# Mutating a nanobody against a putative pre-16S rRNA nuclease

The target is a putative pre-16S rRNA nuclease from a Planctomycetota bacterium, possibly one domain of it: MGKLLGLDHGDKRFGIALSDAGKVIATPRRVVEGVAALWDAIGALVEEEDIEAIVLGLPLNMDGSEGPRARKVIEFSRELEKRTGLQVYFWDERLSSFEAESALSEAGVHGHKRKSKVDMVAAQIILQGYLNDLNEEPPVTQG

The binder starts as this nanobody: QVQLVESGGGLVQPGRSLRLSCAASGYTVGGHLWAWYRQAPGKQRELVASILNPRTINYADSVKGRFTISRDNGKNTVYLQMNSLKPEDTAVYYCNVNMGDYWGQGTQVTVSS

Predicted structure:
Amino acid sequence: MGKLLGLDHGDKRFGIALSDAGKVIATPRRVVEGVAALWDAIGALVEEEDIEAIVLGLPLNMDGSEGPRARKVIEFSRELEKRTGLQVYFWDERLSSFEAESALSEAGVHGHKRKSKVDMVAAQIILQGYLNDLNEEPPVTQG
Amino acid sequence: QVQLVESGGGLVQPGRSLRLSCAASGYTVGGHLWAWYRQAPGKQRELVASILNPRTINYADSVKGRFTISRDNGKNTVYLQMNSLKPEDTAVYYCNVNMGDYWGQGTQVTVSS
Repeated sequence: MGKLLGLDHGDKRFGIALSDAGKVIATPRRVVEGVAALWDAIGALVEEEDIEAIVLGLPLNMDGSEGPRARKVIEFSRELEKRTGLQVYFWDERLSSFEAESALSEAGVHGHKRKSKVDMVAAQIILQGYLNDLNEEPPVTQG
Repeated sequence: QVQLVESGGGLVQPGRSLRLSCAASGYTVGGHLWAWYRQAPGKQRELVASILNPRTINYADSVKGRFTISRDNGKNTVYLQMNSLKPEDTAVYYCNVNMGDYWGQGTQVTVSS
């Protein structure tokens, strides 16, 4: 019955989004700079928000193949599991930054705050994609 | 304890079909990157197909249009439907998860007259 935490893994900045307890809607939450601050933020959120699992963006190559960035993120997921005790699931993040930029432009968000909002909206898009797939996937068990 | 068990391999004539299964135990298939690799004698292991979810699927050029990767979360199983098989598809086929976290034992596919 817990919430899911969506995570957009960047080089220096990390976007965070949360789901509702019903796992239907993702909402952007915050951006964190640096890995030490990320561990602190995730620790607090796990305690405060009843997080049961994490959805981590997987940066596949644009043709859908696996590359060095995807390998690094999968390796990062093992540290994330170790520190939080939570299961980590993956979602495709190839277009999430582009979609985040488009959403912010449509909402009229400009100027110096845009960069931090892009990262947390990207996290929202990743998490929302996972939630939509979780709620819409039909059984493939035709006899 | 995580275990991946491939099945469905065999000897078939060119042009025929096979369906490979990768049954996972101790590990949920949804939300993870699953892949089929193959290795022919004297060659390096190569990616055949991968699936993160039904909308995020990748195929090697040599199998596009002939092979289909899929998954069934209820059965905790990943599949590879192989149609229009060619002698060049002869190999041991392996499933794996998350770019090498776990590997199956492999199943032999032989396409020969």

The site centers on a target strand running from Val88 to Asp92. Around it lie Leu58, a loop bearing Glu66, a helix bearing Ile74 and Arg78, and another bearing Tyr130, Asp133 and Leu134. Numbering is sequential along each chain, not by an antibody scheme.

All structures and binding effects here are predicted, not measured. Each variant is compared with its parent, the best design up to that point.

## H32N+N58H

How would H32N+N58H change the interaction with the target?

Prediction: It would strengthen it.

In CDR1, His32 rests on target Tyr89, whereas Asn32 only grazes the strand. In CDR2, His58 keeps the contacts of Asn58 with target Gly64 and Ser65 and adds a hydrogen bond to the Asp63 backbone. Binder Tyr37 also gains one to target Glu66. These bonds may explain the gain, but neither mutation can be credited alone. Both carry forward.

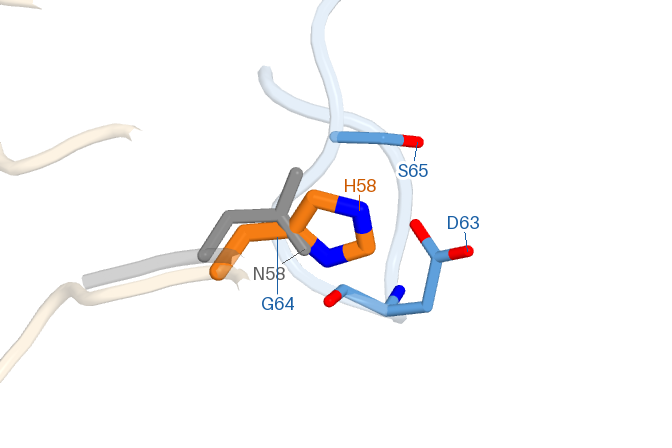
N58H beside target Asp63, Gly64 and Ser65, with the old side chain gray, the new one orange and target residues blue. Only one of the repeated predictions is pictured each time, with dashes for its possible hydrogen bonds; the text counts only contacts that most of the models share.

## P54N

Does P54N leave the binder's affinity intact?

Prediction: Yes, affinity is about the same.

Pro54 in CDR2 only brushes target Asp133, and Asn54 finds no stable partner, so little seems to be at stake here. Binder Leu52 loses contact with target Leu58 at no evident cost. The parent stays.

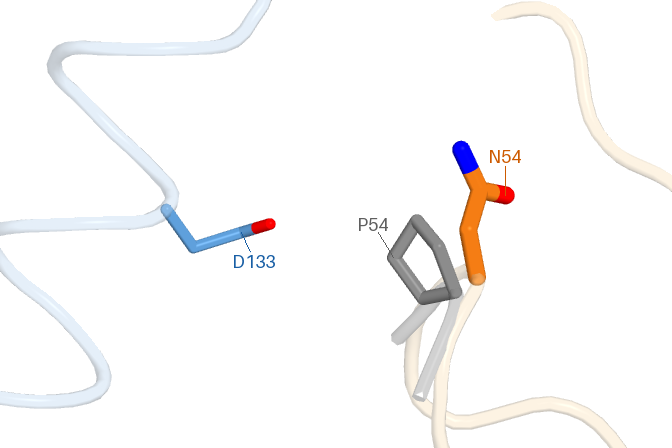
P54N near target Asp133.

## N98Y

Does N98Y weaken binding?

Prediction: Yes, greatly.

Asn98 in CDR3 fits against target Ile74 and Phe90. With tyrosine, no reliable bound arrangement emerges, so there are no new contacts to interpret. The spot may depend on asparagine's particular shape and polarity, and it is retained.

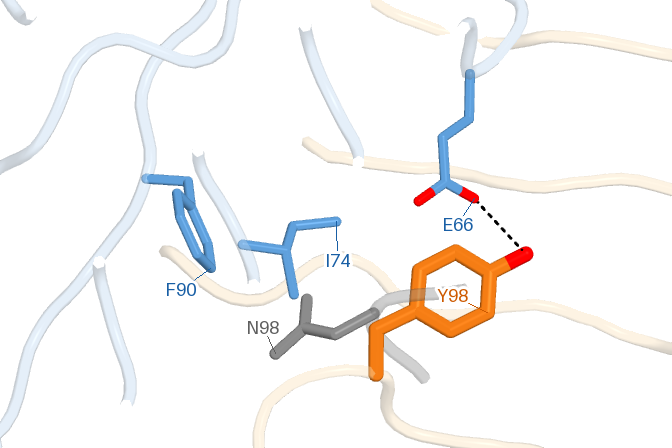
N98Y with target Glu66, Ile74 and Phe90.

## T56S+M99R

What would T56S+M99R do to the interaction?

Prediction: It would weaken it.

Ser56 in CDR2 preserves threonine's hydrogen bond and packing with target Asp92. In CDR3, Met99 lies against target Glu66, Ala70, Arg71 and Ile74. Arg99 sits elsewhere, forming a salt bridge with Glu81, hydrogen-bonding to Arg78 and Val88, and touching Phe90. Binder Tyr37 loses its bond to Glu66. The new contacts may not repay the old, though the pair leaves the cause unsettled. Neither mutation is kept.

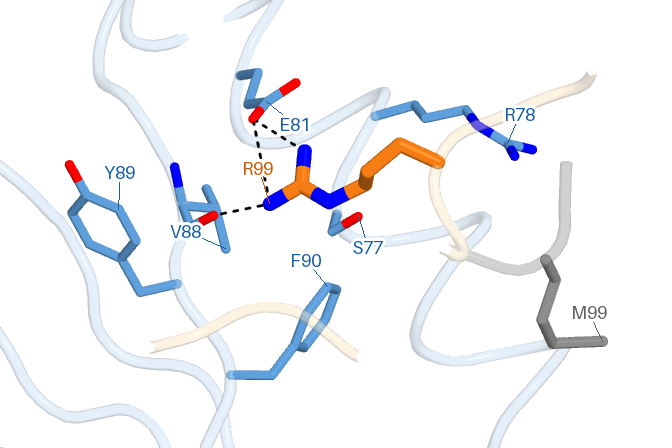
M99R near target Arg78, Glu81, Val88 and Phe90, with the old binder laid onto the new pose.

## D101F

Does affinity survive D101F?

Prediction: Yes, and it actually increases.

Asp101 in CDR3 forms a salt bridge with target Arg78. Phe101 gives that up and packs against both Arg78 and Ile74. An exposed salt bridge competes with water and is often worth little, so covering isoleucine and arginine's long side chain with a ring plausibly pays better. D101F joins the parent.

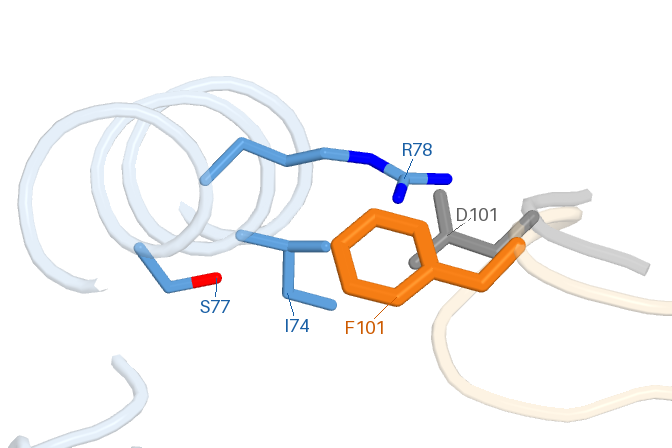
D101F against target Ile74, Ser77 and Arg78.

## L33F+T56S

Does L33F+T56S weaken binding?

Prediction: Yes, by a large margin.

Leu33 in CDR1 touches target Leu58 and Glu66. Phe33 trades Glu66 for Ile74, while Ser56 keeps target Asp92 and adds a hydrogen bond to Arg94. The binder shifts, and despite new contacts from its Asn32 and Asn73, it loses the backbone bond between its Gly31 and target Phe90, along with some CDR3 packing. The larger ring may pry it out of position, but is not tested alone. Both mutations are dropped.

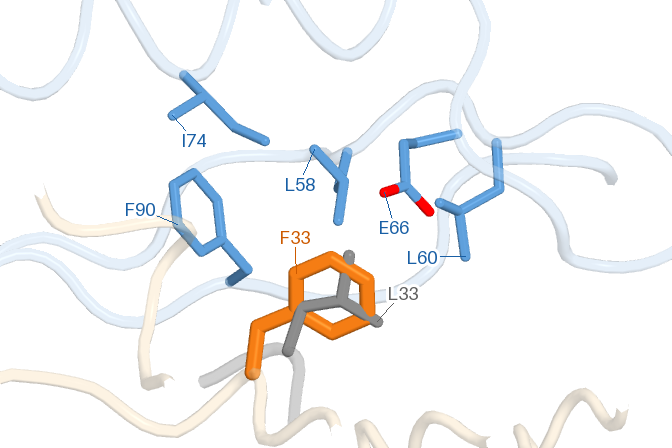
L33F among target Leu58, Glu66, Ile74 and Phe90.

## M99R

How would M99R alone change the interaction?

Prediction: It would weaken it.

This time Arg99 stays near methionine's place and forms a salt bridge with target Glu66. However, it loses Ala70 and brings its positive charge close to target Arg71. Binder Leu33, Tyr37 and Asn98 each lose a contact too. Neutral methionine seems the better fit between these opposite charges, and it stays.

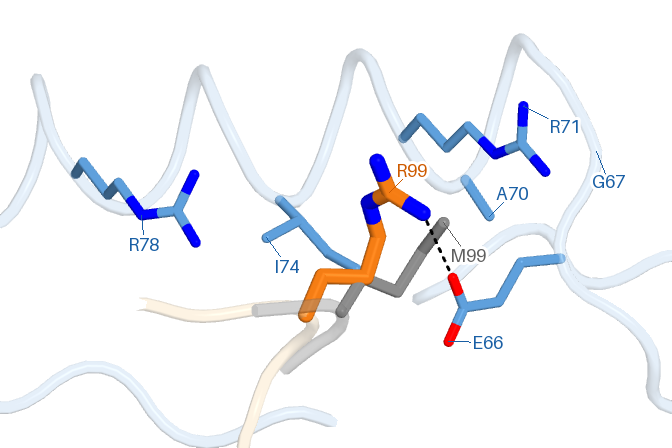
M99R among target Glu66, Ala70, Arg71 and Ile74.

## T56N

Does T56N leave affinity intact?

Prediction: No, affinity drops sharply.

Like threonine, Asn56 hydrogen-bonds to target Asp92 and packs against it. The one visible loss is the bond from binder Tyr37 to target Glu66, and the contacts do not account for so large a drop. Thr56 remains.

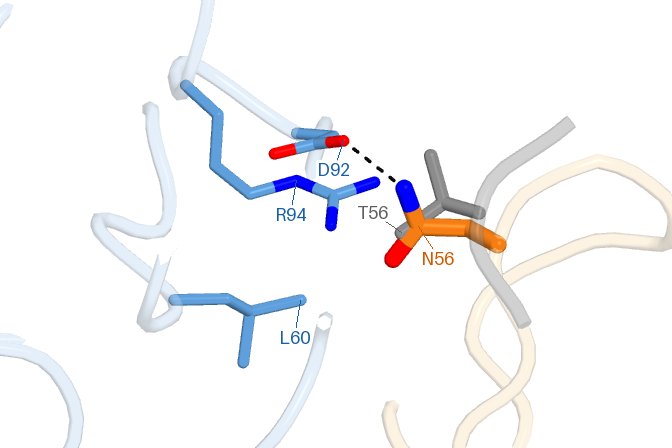
T56N beside target Leu60, Asp92 and Arg94.

## N32I

Does N32I weaken binding?

Prediction: Yes, substantially.

Ile32 packs against target Tyr89, which Asn32 only skims. Elsewhere, binder Leu33 loses target Leu58, Tyr37 loses Glu66, and Met99 loses Ala70. A branched, nonpolar side chain may reshape CDR1, buying one contact at the expense of others. Asn32 stays.

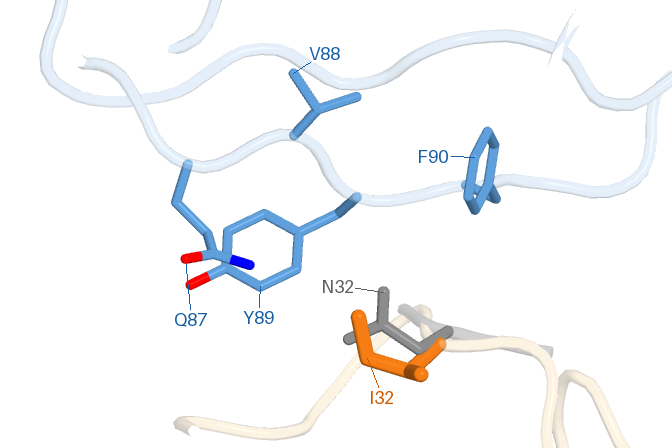
N32I along target Val88, Tyr89 and Phe90.

## N98V

How would N98V affect the interaction?

Prediction: It would weaken it severely.

Valine is close to asparagine in size, yet the fit against target Ile74 and Phe90 gives way to a complex that cannot be placed with confidence. Bulk alone therefore seems not to explain this position's sensitivity, and the amide may matter. The parent is unchanged.

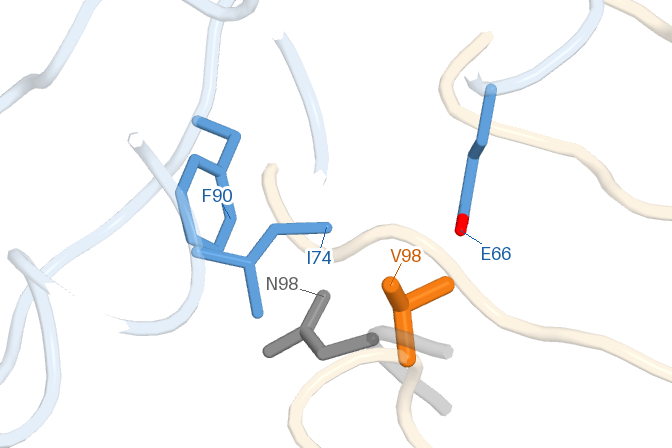
N98V with target Glu66, Ile74 and Phe90.

## L52S

Is affinity preserved with L52S?

Prediction: No, it falls steeply.

Leu52 in CDR2 lies across target Phe90, Trp91 and Asp92. The serine variant has no dependable binding pose. A small polar side chain probably cannot replace leucine's nonpolar cover over the strand, so leucine is retained.

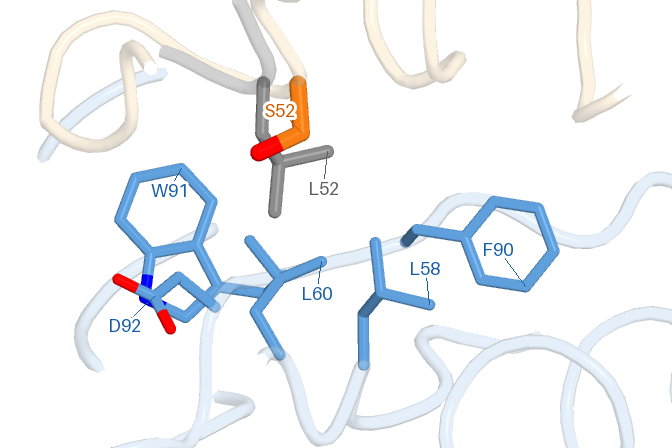
L52S with target Phe90, Trp91 and Asp92.

## G30R

Does G30R weaken binding?

Prediction: No, it strengthens it.

Gly30 in CDR1 has only a glancing contact with target Tyr89. Arg30 reaches a target helix, packing against Tyr130 and Leu134 and engaging Asp133 through a salt bridge and a hydrogen bond to its backbone. A long chain with a charged tip appears well matched to this nonpolar surface beside an acid. G30R carries forward.

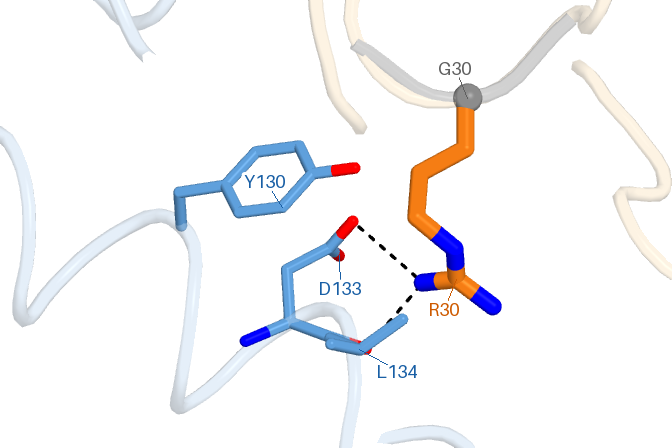
G30R against target Tyr130, Asp133 and Leu134.

## N53T+T56S

How would N53T+T56S change the interaction?

Prediction: It likely wouldn't change it.

Both CDR2 replacements keep the old contacts, Thr53 with target Trp91 and Ser56 with Asp92. Binder Ser50, Leu52 and Arg55 gain contacts, while Tyr37 loses target Glu66 and Met99 loses Ala70. These changes may cancel, and losing the Tyr37 bond need not be costly in itself. The parent stands.

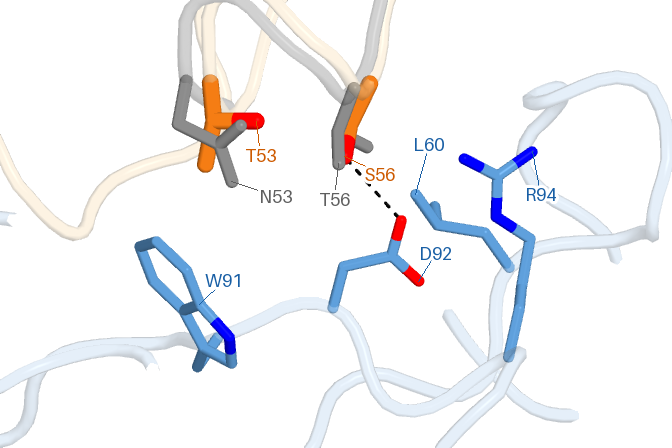
N53T+T56S near target Trp91, Asp92 and Arg94.

## G31N

Does G31N leave affinity intact?

Prediction: No, much of it is lost.

Asn31 keeps glycine's backbone-to-backbone bond with target Phe90, adds another bond to that backbone, and packs against Tyr89, Trp91 and Tyr130. But neighboring Arg30 loses target Tyr130 and its bond to the Asp133 backbone, and binder Tyr37 loses target Glu66. The added side chain seems to compete with Arg30 for space. Gly31 stays.

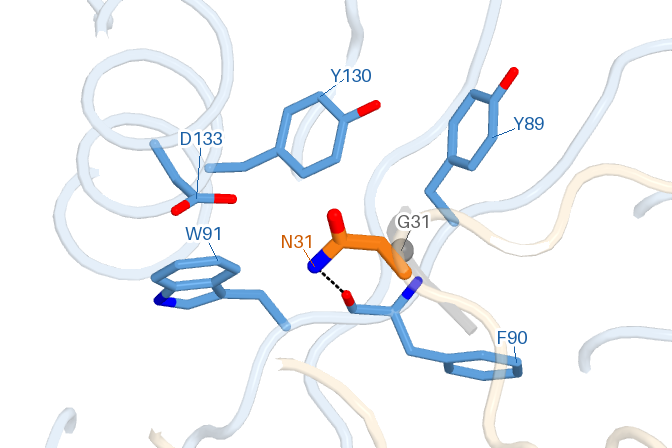
G31N among target Tyr89, Phe90, Trp91 and Tyr130.

## M99W

Does M99W weaken binding?

Prediction: Yes, it does.

Trp99 keeps target Glu66 and Arg71 but loses methionine's contacts with Ala70 and Ile74. Binder Tyr37 loses its bond to Glu66, while framework Asn73 picks up target Glu137. A rigid ring probably cannot follow the helix surface as flexible methionine does. The mutation is set aside.

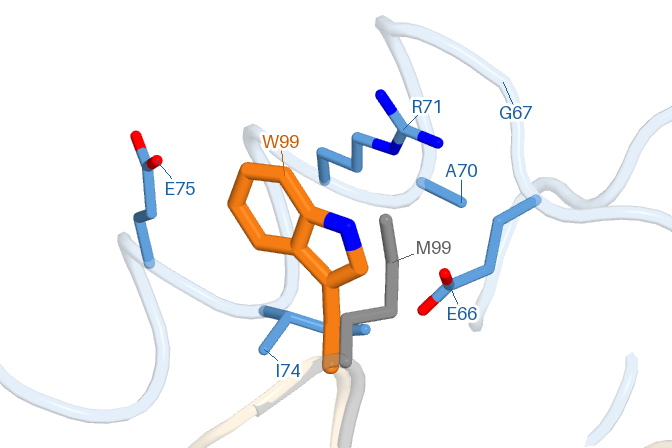
M99W beside target Glu66, Ala70, Arg71 and Ile74.

## M99Y

What would M99Y do to the interaction?

Prediction: It would weaken it.

Tyr99 also touches target Glu66 and Arg71 while missing Ala70 and Ile74. With nothing else lost, the case for methionine's close nonpolar fit grows stronger. Met99 remains.

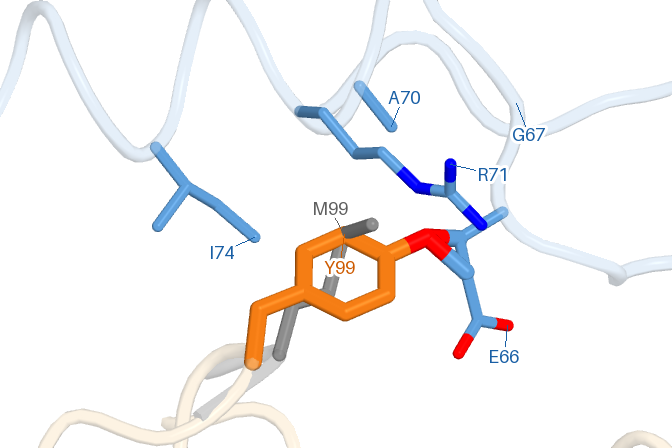
M99Y beside target Glu66, Ala70, Arg71 and Ile74.

## T28V+R30M

Does affinity hold with T28V+R30M?

Prediction: No, it drops.

In CDR1, Val28 rests on target Tyr89 as threonine does. Met30 packs against target Tyr130, Asp133 and Leu134 but cannot make arginine's salt bridge or hydrogen bond. Those missing bonds are a likely cause, although a cost from T28V cannot be excluded. Neither mutation is kept.

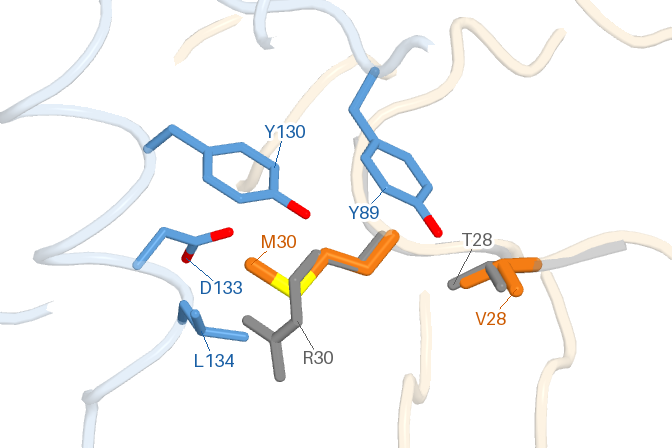
T28V+R30M near target Tyr89, Tyr130, Asp133 and Leu134.

## N98V with Arg30 present

Does N98V weaken binding now that the parent carries Arg30?

Prediction: Yes, again by a wide margin.

This time a pose emerges. Val98 gives up target Ile74 and Phe90 and only brushes Glu66, while binder Leu33, Tyr37 and Met99 all lose their contacts with Glu66. Asn98 may help seat the surrounding residues, and it stays.

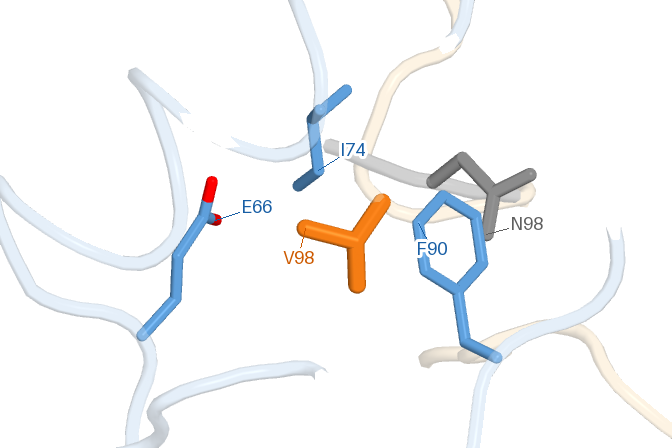
N98V with target Glu66, Ile74 and Phe90.

## The resulting design

The best design is the G30R variant, which carries G30R+H32N+N58H+D101F. It is predicted to bind far better than the starting nanobody, with a confidently modelled interface.

Its sequence is: QVQLVESGGGLVQPGRSLRLSCAASGYTVRGNLWAWYRQAPGKQRELVASILNPRTIHYADSVKGRFTISRDNGKNTVYLQMNSLKPEDTAVYYCNVNMGFYWGQGTQVTVSS

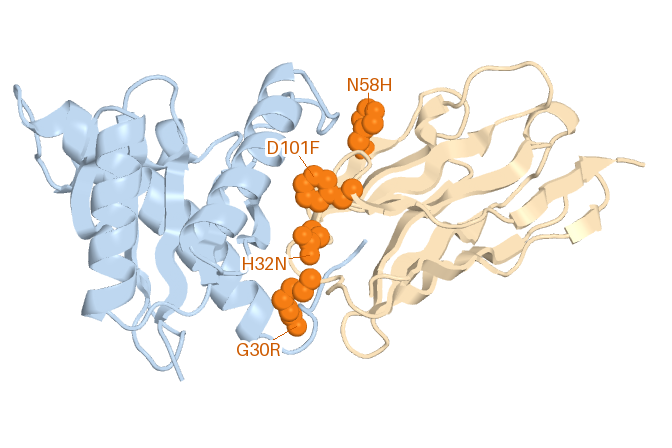
The whole final complex, with the target pale blue, the binder pale orange and side chains that differ from the start as orange spheres.

## What does this target want from a binder?

Along the target's central strand, the predictions favor glycine at binder position 31, bonded backbone to backbone with Phe90, and leucine at 52, covering Phe90 through Asp92. A small hydroxyl side chain at 56 suits target Asp92: threonine, or serine when paired with Thr53.

Against the target's Ile74 helix, they favor asparagine at 98, flexible methionine at 99 and phenylalanine over aspartate at 101. At the other helix, arginine at 30 supplies both packing and a charge partner for target Asp133, which the binder's framework Arg71 also engages. Binder Leu33 and Tyr37 meet target Glu66, and His58 reaches the same loop, though it is supported only in combination with Asn32.

The predictions disfavor asparagine at 31 or 56, isoleucine at 32, serine at 52, tyrosine or valine at 98, arginine or large rings at 99, and probably phenylalanine at 33 and methionine at 30. Here a new contact tends to help only when the neighboring residues can keep theirs.